A binder for this site on a predicted nucleic acid-binding protein with a PIN domain faced a mixed chemical surface. Nonpolar side chains lay among acidic, basic and amide groups on the target's helices and loops, so covering the former risked taking water away from the latter.

Target sequence: MRLMIDTNIVLDVLLEREPFYTNSKAVLDLCEGRKINGFISASTATDIFYLVRKSLQSTDEAYKALGNILNIVKILTVTNDDVNSAFVQRAHDFEDCLLATCAKSNKCDGIVTRNKKDFLSFGVTLYSPEEIVGLIT

Starting minibinder, 91 residues: SIMVLLISLFVKAVELEAEEVIRSGSKKAFREAIERARRKYKRYRKEVEERERRNGSSPEIREARRLLREAARAIRKFIRDFRREVPRRRQ

Folding the sequences together gives this model.
Amino acid sequence: MRLMIDTNIVLDVLLEREPFYTNSKAVLDLCEGRKINGFISASTATDIFYLVRKSLQSTDEAYKALGNILNIVKILTVTNDDVNSAFVQRAHDFEDCLLATCAKSNKCDGIVTRNKKDFLSFGVTLYSPEEIVGLIT
Amino acid sequence: SIMVLLISLFVKAVELEAEEVIRSGSKKAFREAIERARRKYKRYRKEVEERERRNGSSPEIREARRLLREAARAIRKFIRDFRREVPRRRQ
Repeated sequence: MRLMIDTNIVLDVLLEREPFYTNSKAVLDLCEGRKINGFISASTATDIFYLVRKSLQSTDEAYKALGNILNIVKILTVTNDDVNSAFVQRAHDFEDCLLATCAKSNKCDGIVTRNKKDFLSFGVTLYSPEEIVGLIT
Repeated sequence: SIMVLLISLFVKAVELEAEEVIRSGSKKAFREAIERARRKYKRYRKEVEERERRNGSSPEIREARRLLREAARAIRKFIRDFRREVPRRRQ
């Protein structure tokens, strides 16, 4: 299964956000174990870097954290066509529209998110972290 | 390994927070920081124990246990340093 992992799933784990940590961690563990072919956006990668650098006041720790995440997930490819397709849709949230567009163009089977409402109108299958853990185990 | 990464980040976070809290001198911030650190330590230890029980020992498990010892030392050092550098009197 090819799945886009929403930024908040990764941040739940890195920031240890309760009550979401356990299920979000399980999703990333499935990616690490290669039970899921996980993808994140480039903006998720930059959020990881920025968050860790700010929190630990260390560029080295930010690269270490990002490098570890990149070992377990891939980056969605973003093309001109993806951006233009998202732009012409005139969605209220351009970023979410672009992410859904990229998930489709990267042949993802769905998006894993705690906030399905953010992606409802973009024609992509949506899974909660709990649903994915239940499907794969 | 995400488990090893998270424990590594935790060690660094404890060290950094110790510096900030000691500089502040806040006894409230100290109590809250120690409670959080102990809670996170216990959770990571439980995860490592669970993975070892399920999958047996491994280089990953050994590194995770090394980092947990480092975290425990960082927490003990935080407590010692706070008590030494900040007045015991409560205001």

All binding outcomes rested on computed assessments of predicted structures, and neither was measured.

In the starting model, binder helix 1 laid I2, L5, L6, L9, K12 and L16 along the target, while helix 2 presented K40, R43, Y44, E47 and R51 to a largely charged patch. Each step compared a variant with the incumbent, the best design up to that point. Mutated positions always refer to the binder.

## Step 1: position 16

Mutating L to K at position 16 left predicted binding about the same. The leucine had rested against target L56 and Q57, whereas the lysine touched only Q57 and hydrogen-bonded to it. Binder S8 also lost its hydrogen bond to target K64. The gain and losses may have cancelled, and the incumbent stayed.

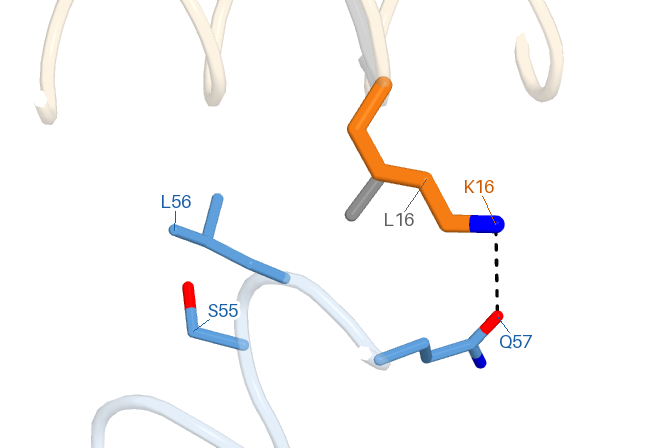
L to K at position 16 near target S55, L56 and Q57, with the old side chain gray, the new one orange and target residues blue. Dashes in these pictures mark polar contacts in a single prediction; the text goes by what most predictions agree on, which may be fewer bonds.

## Step 2: position 43

With R to Y at position 43, the binder was predicted to bind more weakly. The arginine had formed salt bridges with target E16 and E18 while lying against target Y21. The variant could not be placed reliably, but a neutral ring plausibly failed to replace a positive charge beside two acids. R43 was retained.

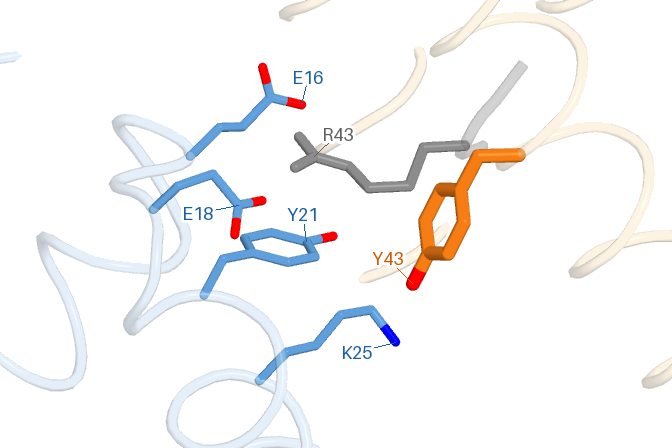
R to Y at position 43, with target E16, E18, Y21 and K25.

## Step 3: position 20

E to Q at position 20 made no appreciable difference to predicted binding and was not kept. Both side chains only grazed target Q57, which suggested that the charge mattered little here. A new contact between binder E47 and target Y21 brought no evident benefit.

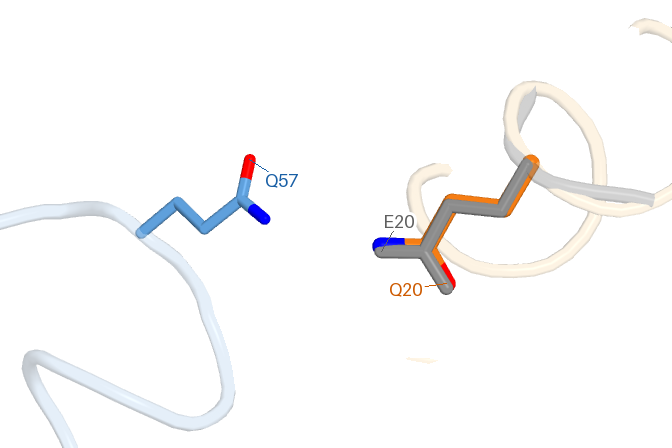
E to Q at position 20, beside target Q57.

## Step 4: positions 5 and 44

A variant combining L to E at position 5 with Y to L at position 44 was predicted to bind more weakly and was set aside. Binder L5 had nestled against target K64, A65 and N68, and binder Y44 had hydrogen-bonded to target E16. No dependable model of the new complex emerged. Burying a carboxylate or removing a hydrogen-bond donor could each have been costly.

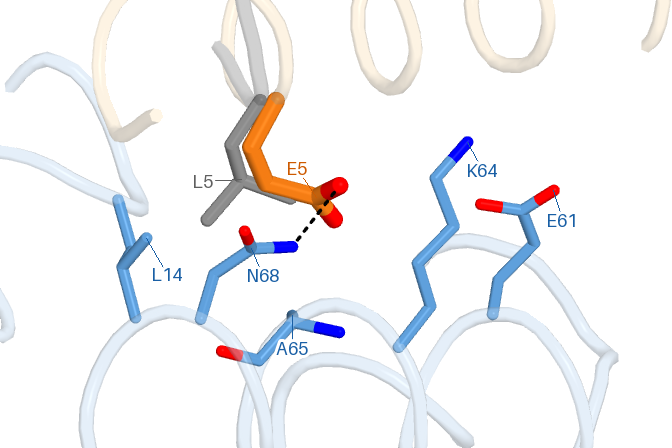
L to E at position 5, among target L14, E61, K64, A65 and N68.

## Step 5: position 9

Weaker binding was predicted for L to V at position 9. The leucine had contacted target A65, and the valine met target L56 instead. Binder S8 lost its hydrogen bond to target K64, and binder Y44 its packing against target E16. The shorter, β-branched side chain probably fitted this space less well, and leucine stayed.

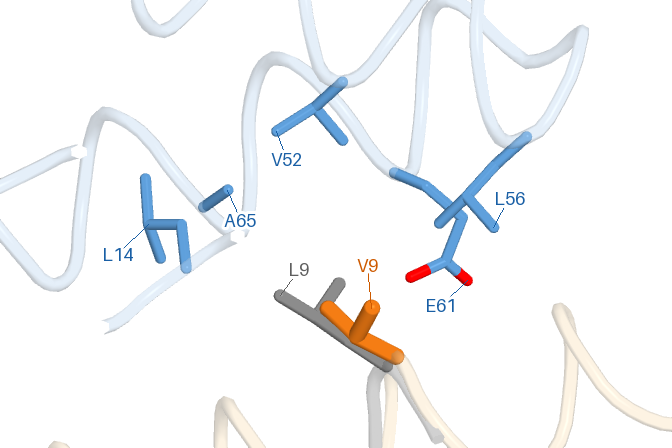
L to V at position 9, with target L14, V52, L56, E61 and A65.

## Step 6: position 40

The variant with K to H at position 40 was predicted to bind more tightly and became the incumbent. A hydrogen bond replaced the lysine's salt bridge to target E16, and packing against that residue persisted. A compact imidazole may have engaged the loop with less loss of flexibility. The contacts did not fully explain the gain, since binder R43 also lost its bridge to E16 and binder L6 its contact with target Y21.

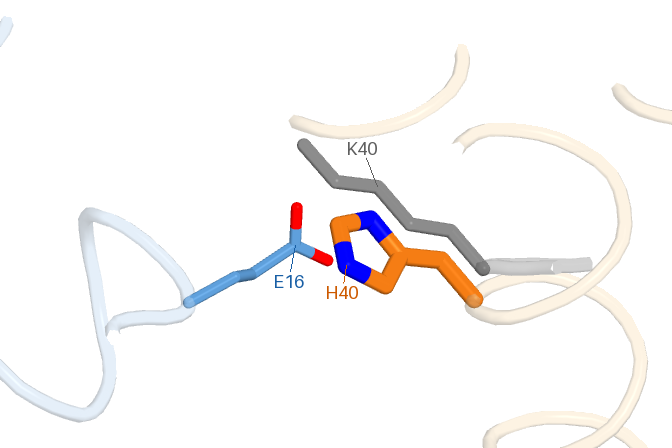
K to H at position 40, beside target E16.

## Step 7: position 43

R to M at position 43 weakened predicted binding and was discarded. Methionine preserved the packing against target Y21 but could not keep the salt bridge to target E18. Together with step 2, this suggested that the position needed charge as well as bulk.

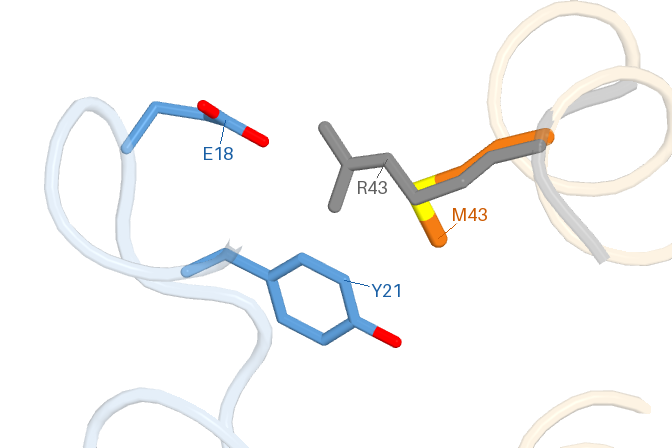
R to M at position 43, with target E18 and Y21.

## Step 8: position 51

After R to K at position 51, the binder was predicted to bind about as tightly as before. In the incumbent's model the arginine merely brushed target E32, and the lysine found no consistent partner, so little appeared to be at stake. Binder L6 and E47 gained contacts with target Y21, but the mutation was not carried forward.

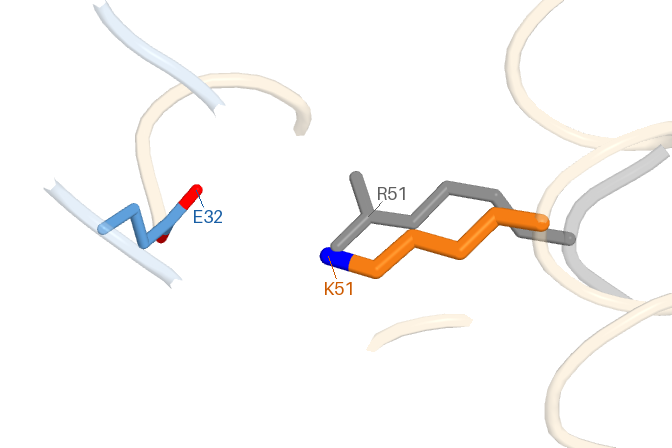
R to K at position 51, near target E32.

## Step 9: positions 5 and 9

L to R at position 5 together with L to P at position 9 gave a variant predicted to bind far more weakly. Binder L5 had covered target K64, A65 and N68, and binder L9 now lay against target L56. The variant's placement was uncertain. Proline, which lacks a backbone NH, may have disrupted helix 1, and arginine may have been repelled by target K64, but the effects could not be separated. Both leucines stayed.

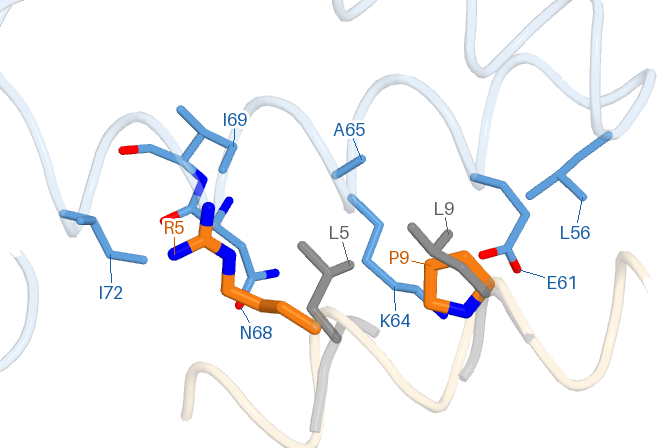
L to R at position 5 and L to P at position 9, overlaid on the earlier design's pose, with target L56, E61, K64, A65, N68, I69 and I72.

## Step 10: position 2

Tighter binding was predicted for I to L at position 2, and this variant became the incumbent. The residue kept its contact with target K25 and its backbone hydrogen bond to target E32, while its packing shifted from E32 to target L28. Moving the branch away from the backbone apparently gave it a nonpolar partner. Elsewhere, binder K12 lost contact with target L56, and binder E60 no longer sat near E32, which may have eased repulsion.

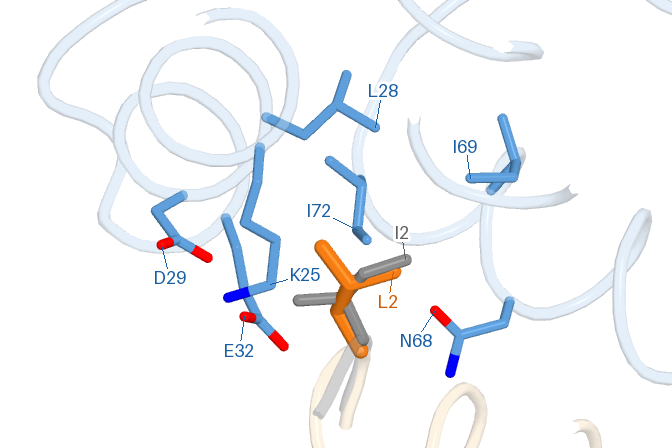
I to L at position 2, with target K25, L28, D29, E32, N68, I69 and I72.

## Step 11: position 9

With L to W at position 9, the binder was predicted to bind far more weakly, so the incumbent stood. The leucine had touched target L56 and E61, whereas tryptophan reached target L14, V52, L56 and A65. Binder K12 and R43 also gained contacts, but binder L5, L6 and L16 lost theirs with target K64, L14 and Q57, respectively. The large indole may have wedged the helix out of its close fit, outweighing its own added packing.

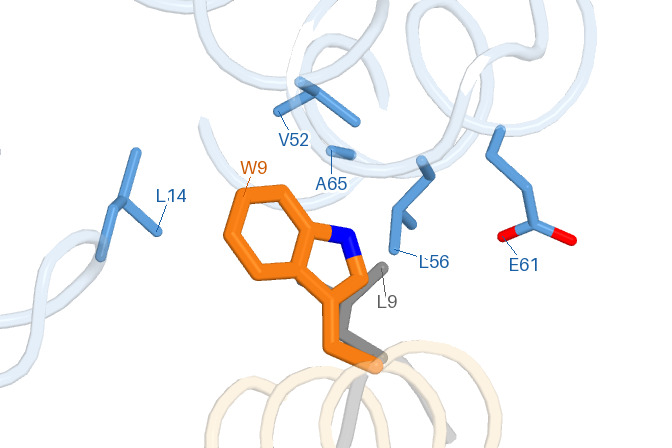
L to W at position 9, among target L14, V52, L56, E61 and A65.

## Step 12: positions 6 and 51

Pairing L to Y at position 6 with R to D at position 51 greatly weakened predicted binding, and neither was kept. Binder L6 had sat against target V13, L14 and K25, and binder R51 near the like charge of K25. The variant had no reliable binding geometry. Tyrosine may have crowded the nonpolar patch, although aspartate near target D29 and E32 could also have contributed.

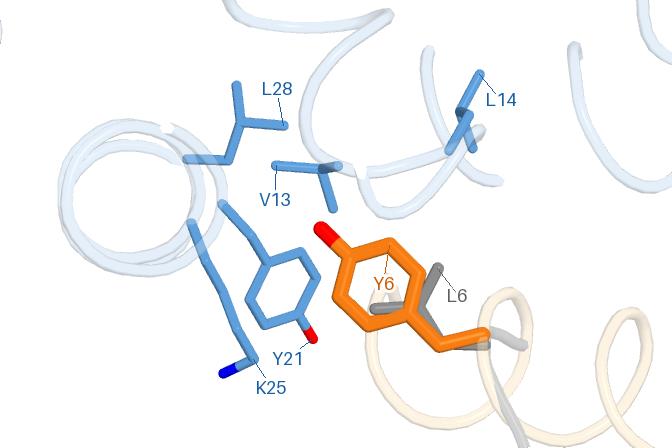
L to Y at position 6, with target V13, L14, Y21, K25 and L28.

## Step 13: positions 16 and 44

A variant combining L to V at position 16 with Y to H at position 44 was predicted to bind more tightly, and both mutations entered the incumbent. The direct contacts were unchanged: valine still met target L56 and Q57, and histidine still hydrogen-bonded to target E16. Around them, binder K12 regained target L56, binder H40 added a hydrogen bond to target E18, and binder R43 recovered its bridge to target E16. Smaller side chains may have let their neighbors settle closer, though neither mutation could be credited alone.

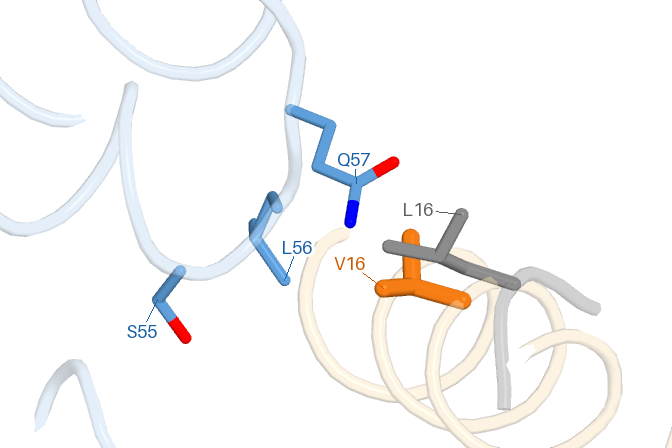
L to V at position 16, near target S55, L56 and Q57.

## Step 14: position 20

Predicted binding was essentially unchanged by E to R at position 20, which was not adopted. The glutamate had by now formed a hydrogen bond to target Q57, while the arginine made no lasting contact. As in step 3, the position seemed peripheral, tolerating even a reversal of charge.

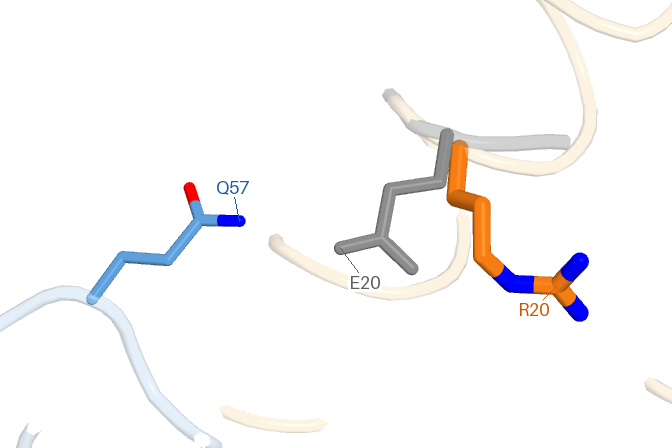
E to R at position 20, beside target Q57.

## Step 15: position 12

K to L at position 12 produced a binder predicted to bind more weakly, and lysine remained. Both residues lay against target L56 and E61, but binder H40 lost its hydrogen bond to target E18. Lysine may have suited this mixed surface by offering a hydrocarbon stem to L56 and a positive charge near E61, although the incumbent showed no salt bridge there.

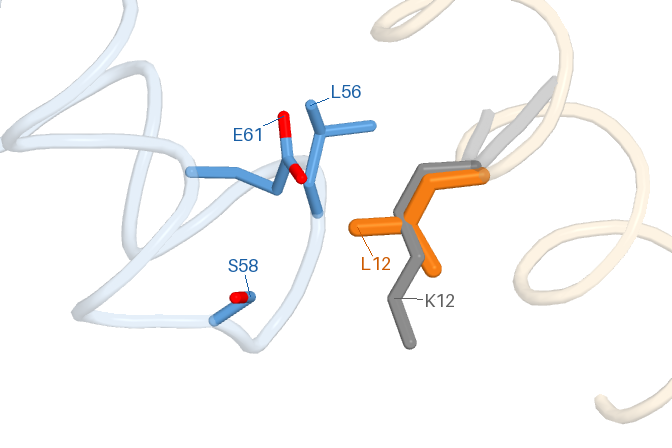
K to L at position 12, with target L56, S58 and E61.

## Step 16: positions 6 and 47

The combination of L to V at position 6 and E to D at position 47 was predicted to bind about as tightly as the incumbent, which stayed. Of the leucine's contacts with target V13, L14, Y21 and K25, valine kept only Y21. Aspartate gave up the salt bridge to target K25 but also escaped the like charge of target D29, and binder F10 gained packing against target E16. These shifts did not clearly explain why so much lost contact was tolerated.

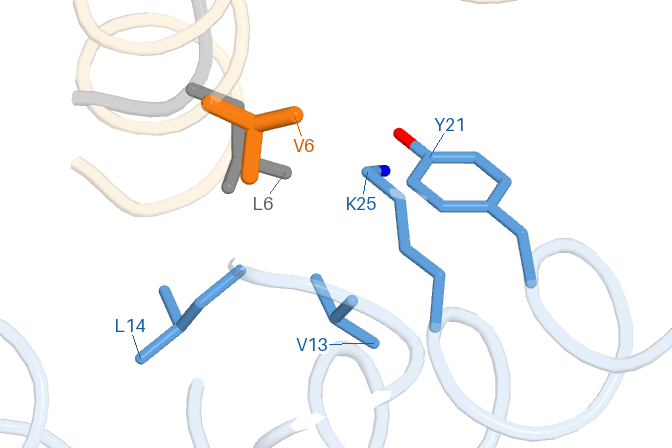
L to V at position 6, with target V13, L14, Y21 and K25.

## Step 17: positions 6 and 43

Weaker binding was predicted when L to M at position 6 accompanied R to Y at position 43, and both were dropped. Methionine retained target V13 and L14 but exchanged target Y21 and K25 for E16. Tyrosine lay against Y21 without the arginine's bridges to target E16 and E18. The lost charge was a likely cause given steps 2 and 7, while methionine's share remained unknown.

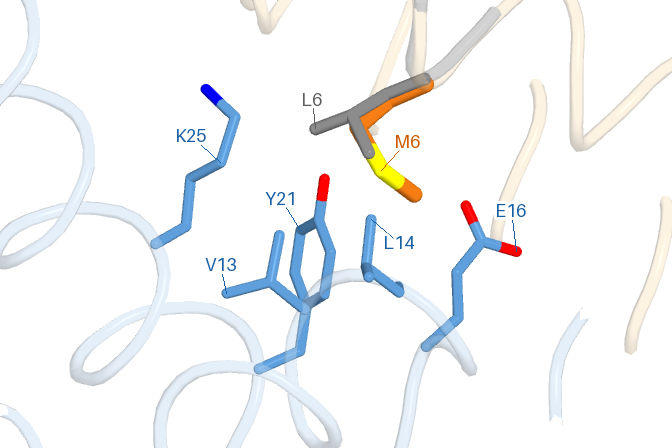
L to M at position 6, among target V13, L14, E16, Y21 and K25.

## Step 18: position 10

F to H at position 10 left predicted binding much as it was and was not retained. Either ring only skimmed target E16, consistent with a place at the interface's edge. Binder L9 lost its contact with target E61, and binder H40 its hydrogen bond to target E18, so loss of that bond alone probably did not explain step 15.

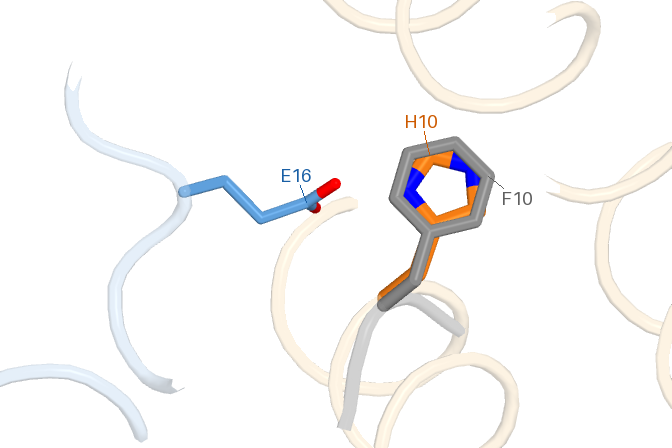
F to H at position 10, beside target E16.

## Step 19: position 6

With L to K at position 6, the binder was predicted to bind far more weakly, and the incumbent was kept. The leucine had fitted among target V13, L14, Y21 and K25, and the variant could not be positioned with confidence. An ammonium group there would probably have had to shed water against nonpolar residues while approaching another positive charge.

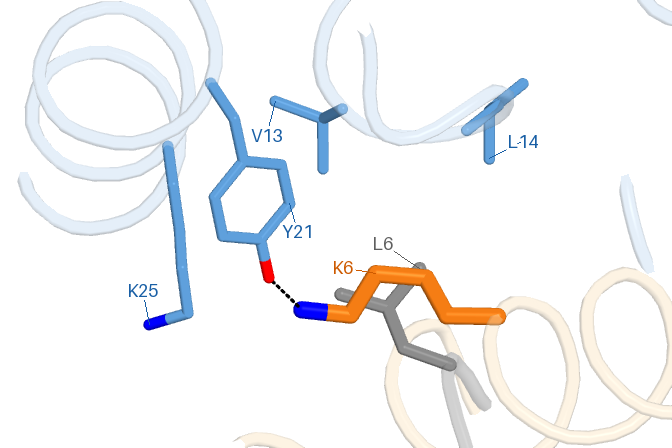
L to K at position 6, with target V13, L14, Y21 and K25.

## Final design and site preferences

The best design overall was the variant from step 13. It carried I to L at position 2, L to V at position 16, K to H at position 40 and Y to H at position 44. It was predicted to bind far more tightly than the start, through a confidently modelled interface.

Final sequence: SLMVLLISLFVKAVEVEAEEVIRSGSKKAFREAIERARRHYKRHRKEVEERERRNGSSPEIREARRLLREAARAIRKFIRDFRREVPRRRQ

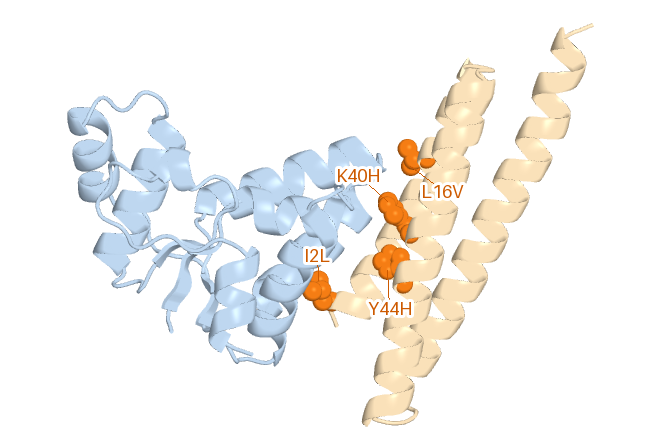
The final complex, with the target pale blue, the binder pale orange and side chains that differ from the start as orange spheres.

On binder helix 1, the predictions favored a stripe of medium-sized aliphatic side chains. Binder L2 met target K25, L28 and I72; L5 met target K64, A65 and N68; L6 met target V13, L14, Y21 and K25; and L9 met target L56 and E61. Position 9 appeared sensitive to size, with leucine preferred over both valine and tryptophan. Farther along, lysine was favored over leucine at position 12, and valine sufficed at position 16.

On helix 2, the predictions favored hydrogen-bond donors and positive charge facing the target's acidic E16 and E18, supplied by binder H40, R43 and H44. Binder positions 10, 20 and 51 tolerated the single mutations tried. The predictions argued against lysine at position 6 and uncharged replacements for R43. Charge at position 5, tyrosine at position 6 and proline at position 9 also looked unfavorable, although each was tested only alongside another mutation.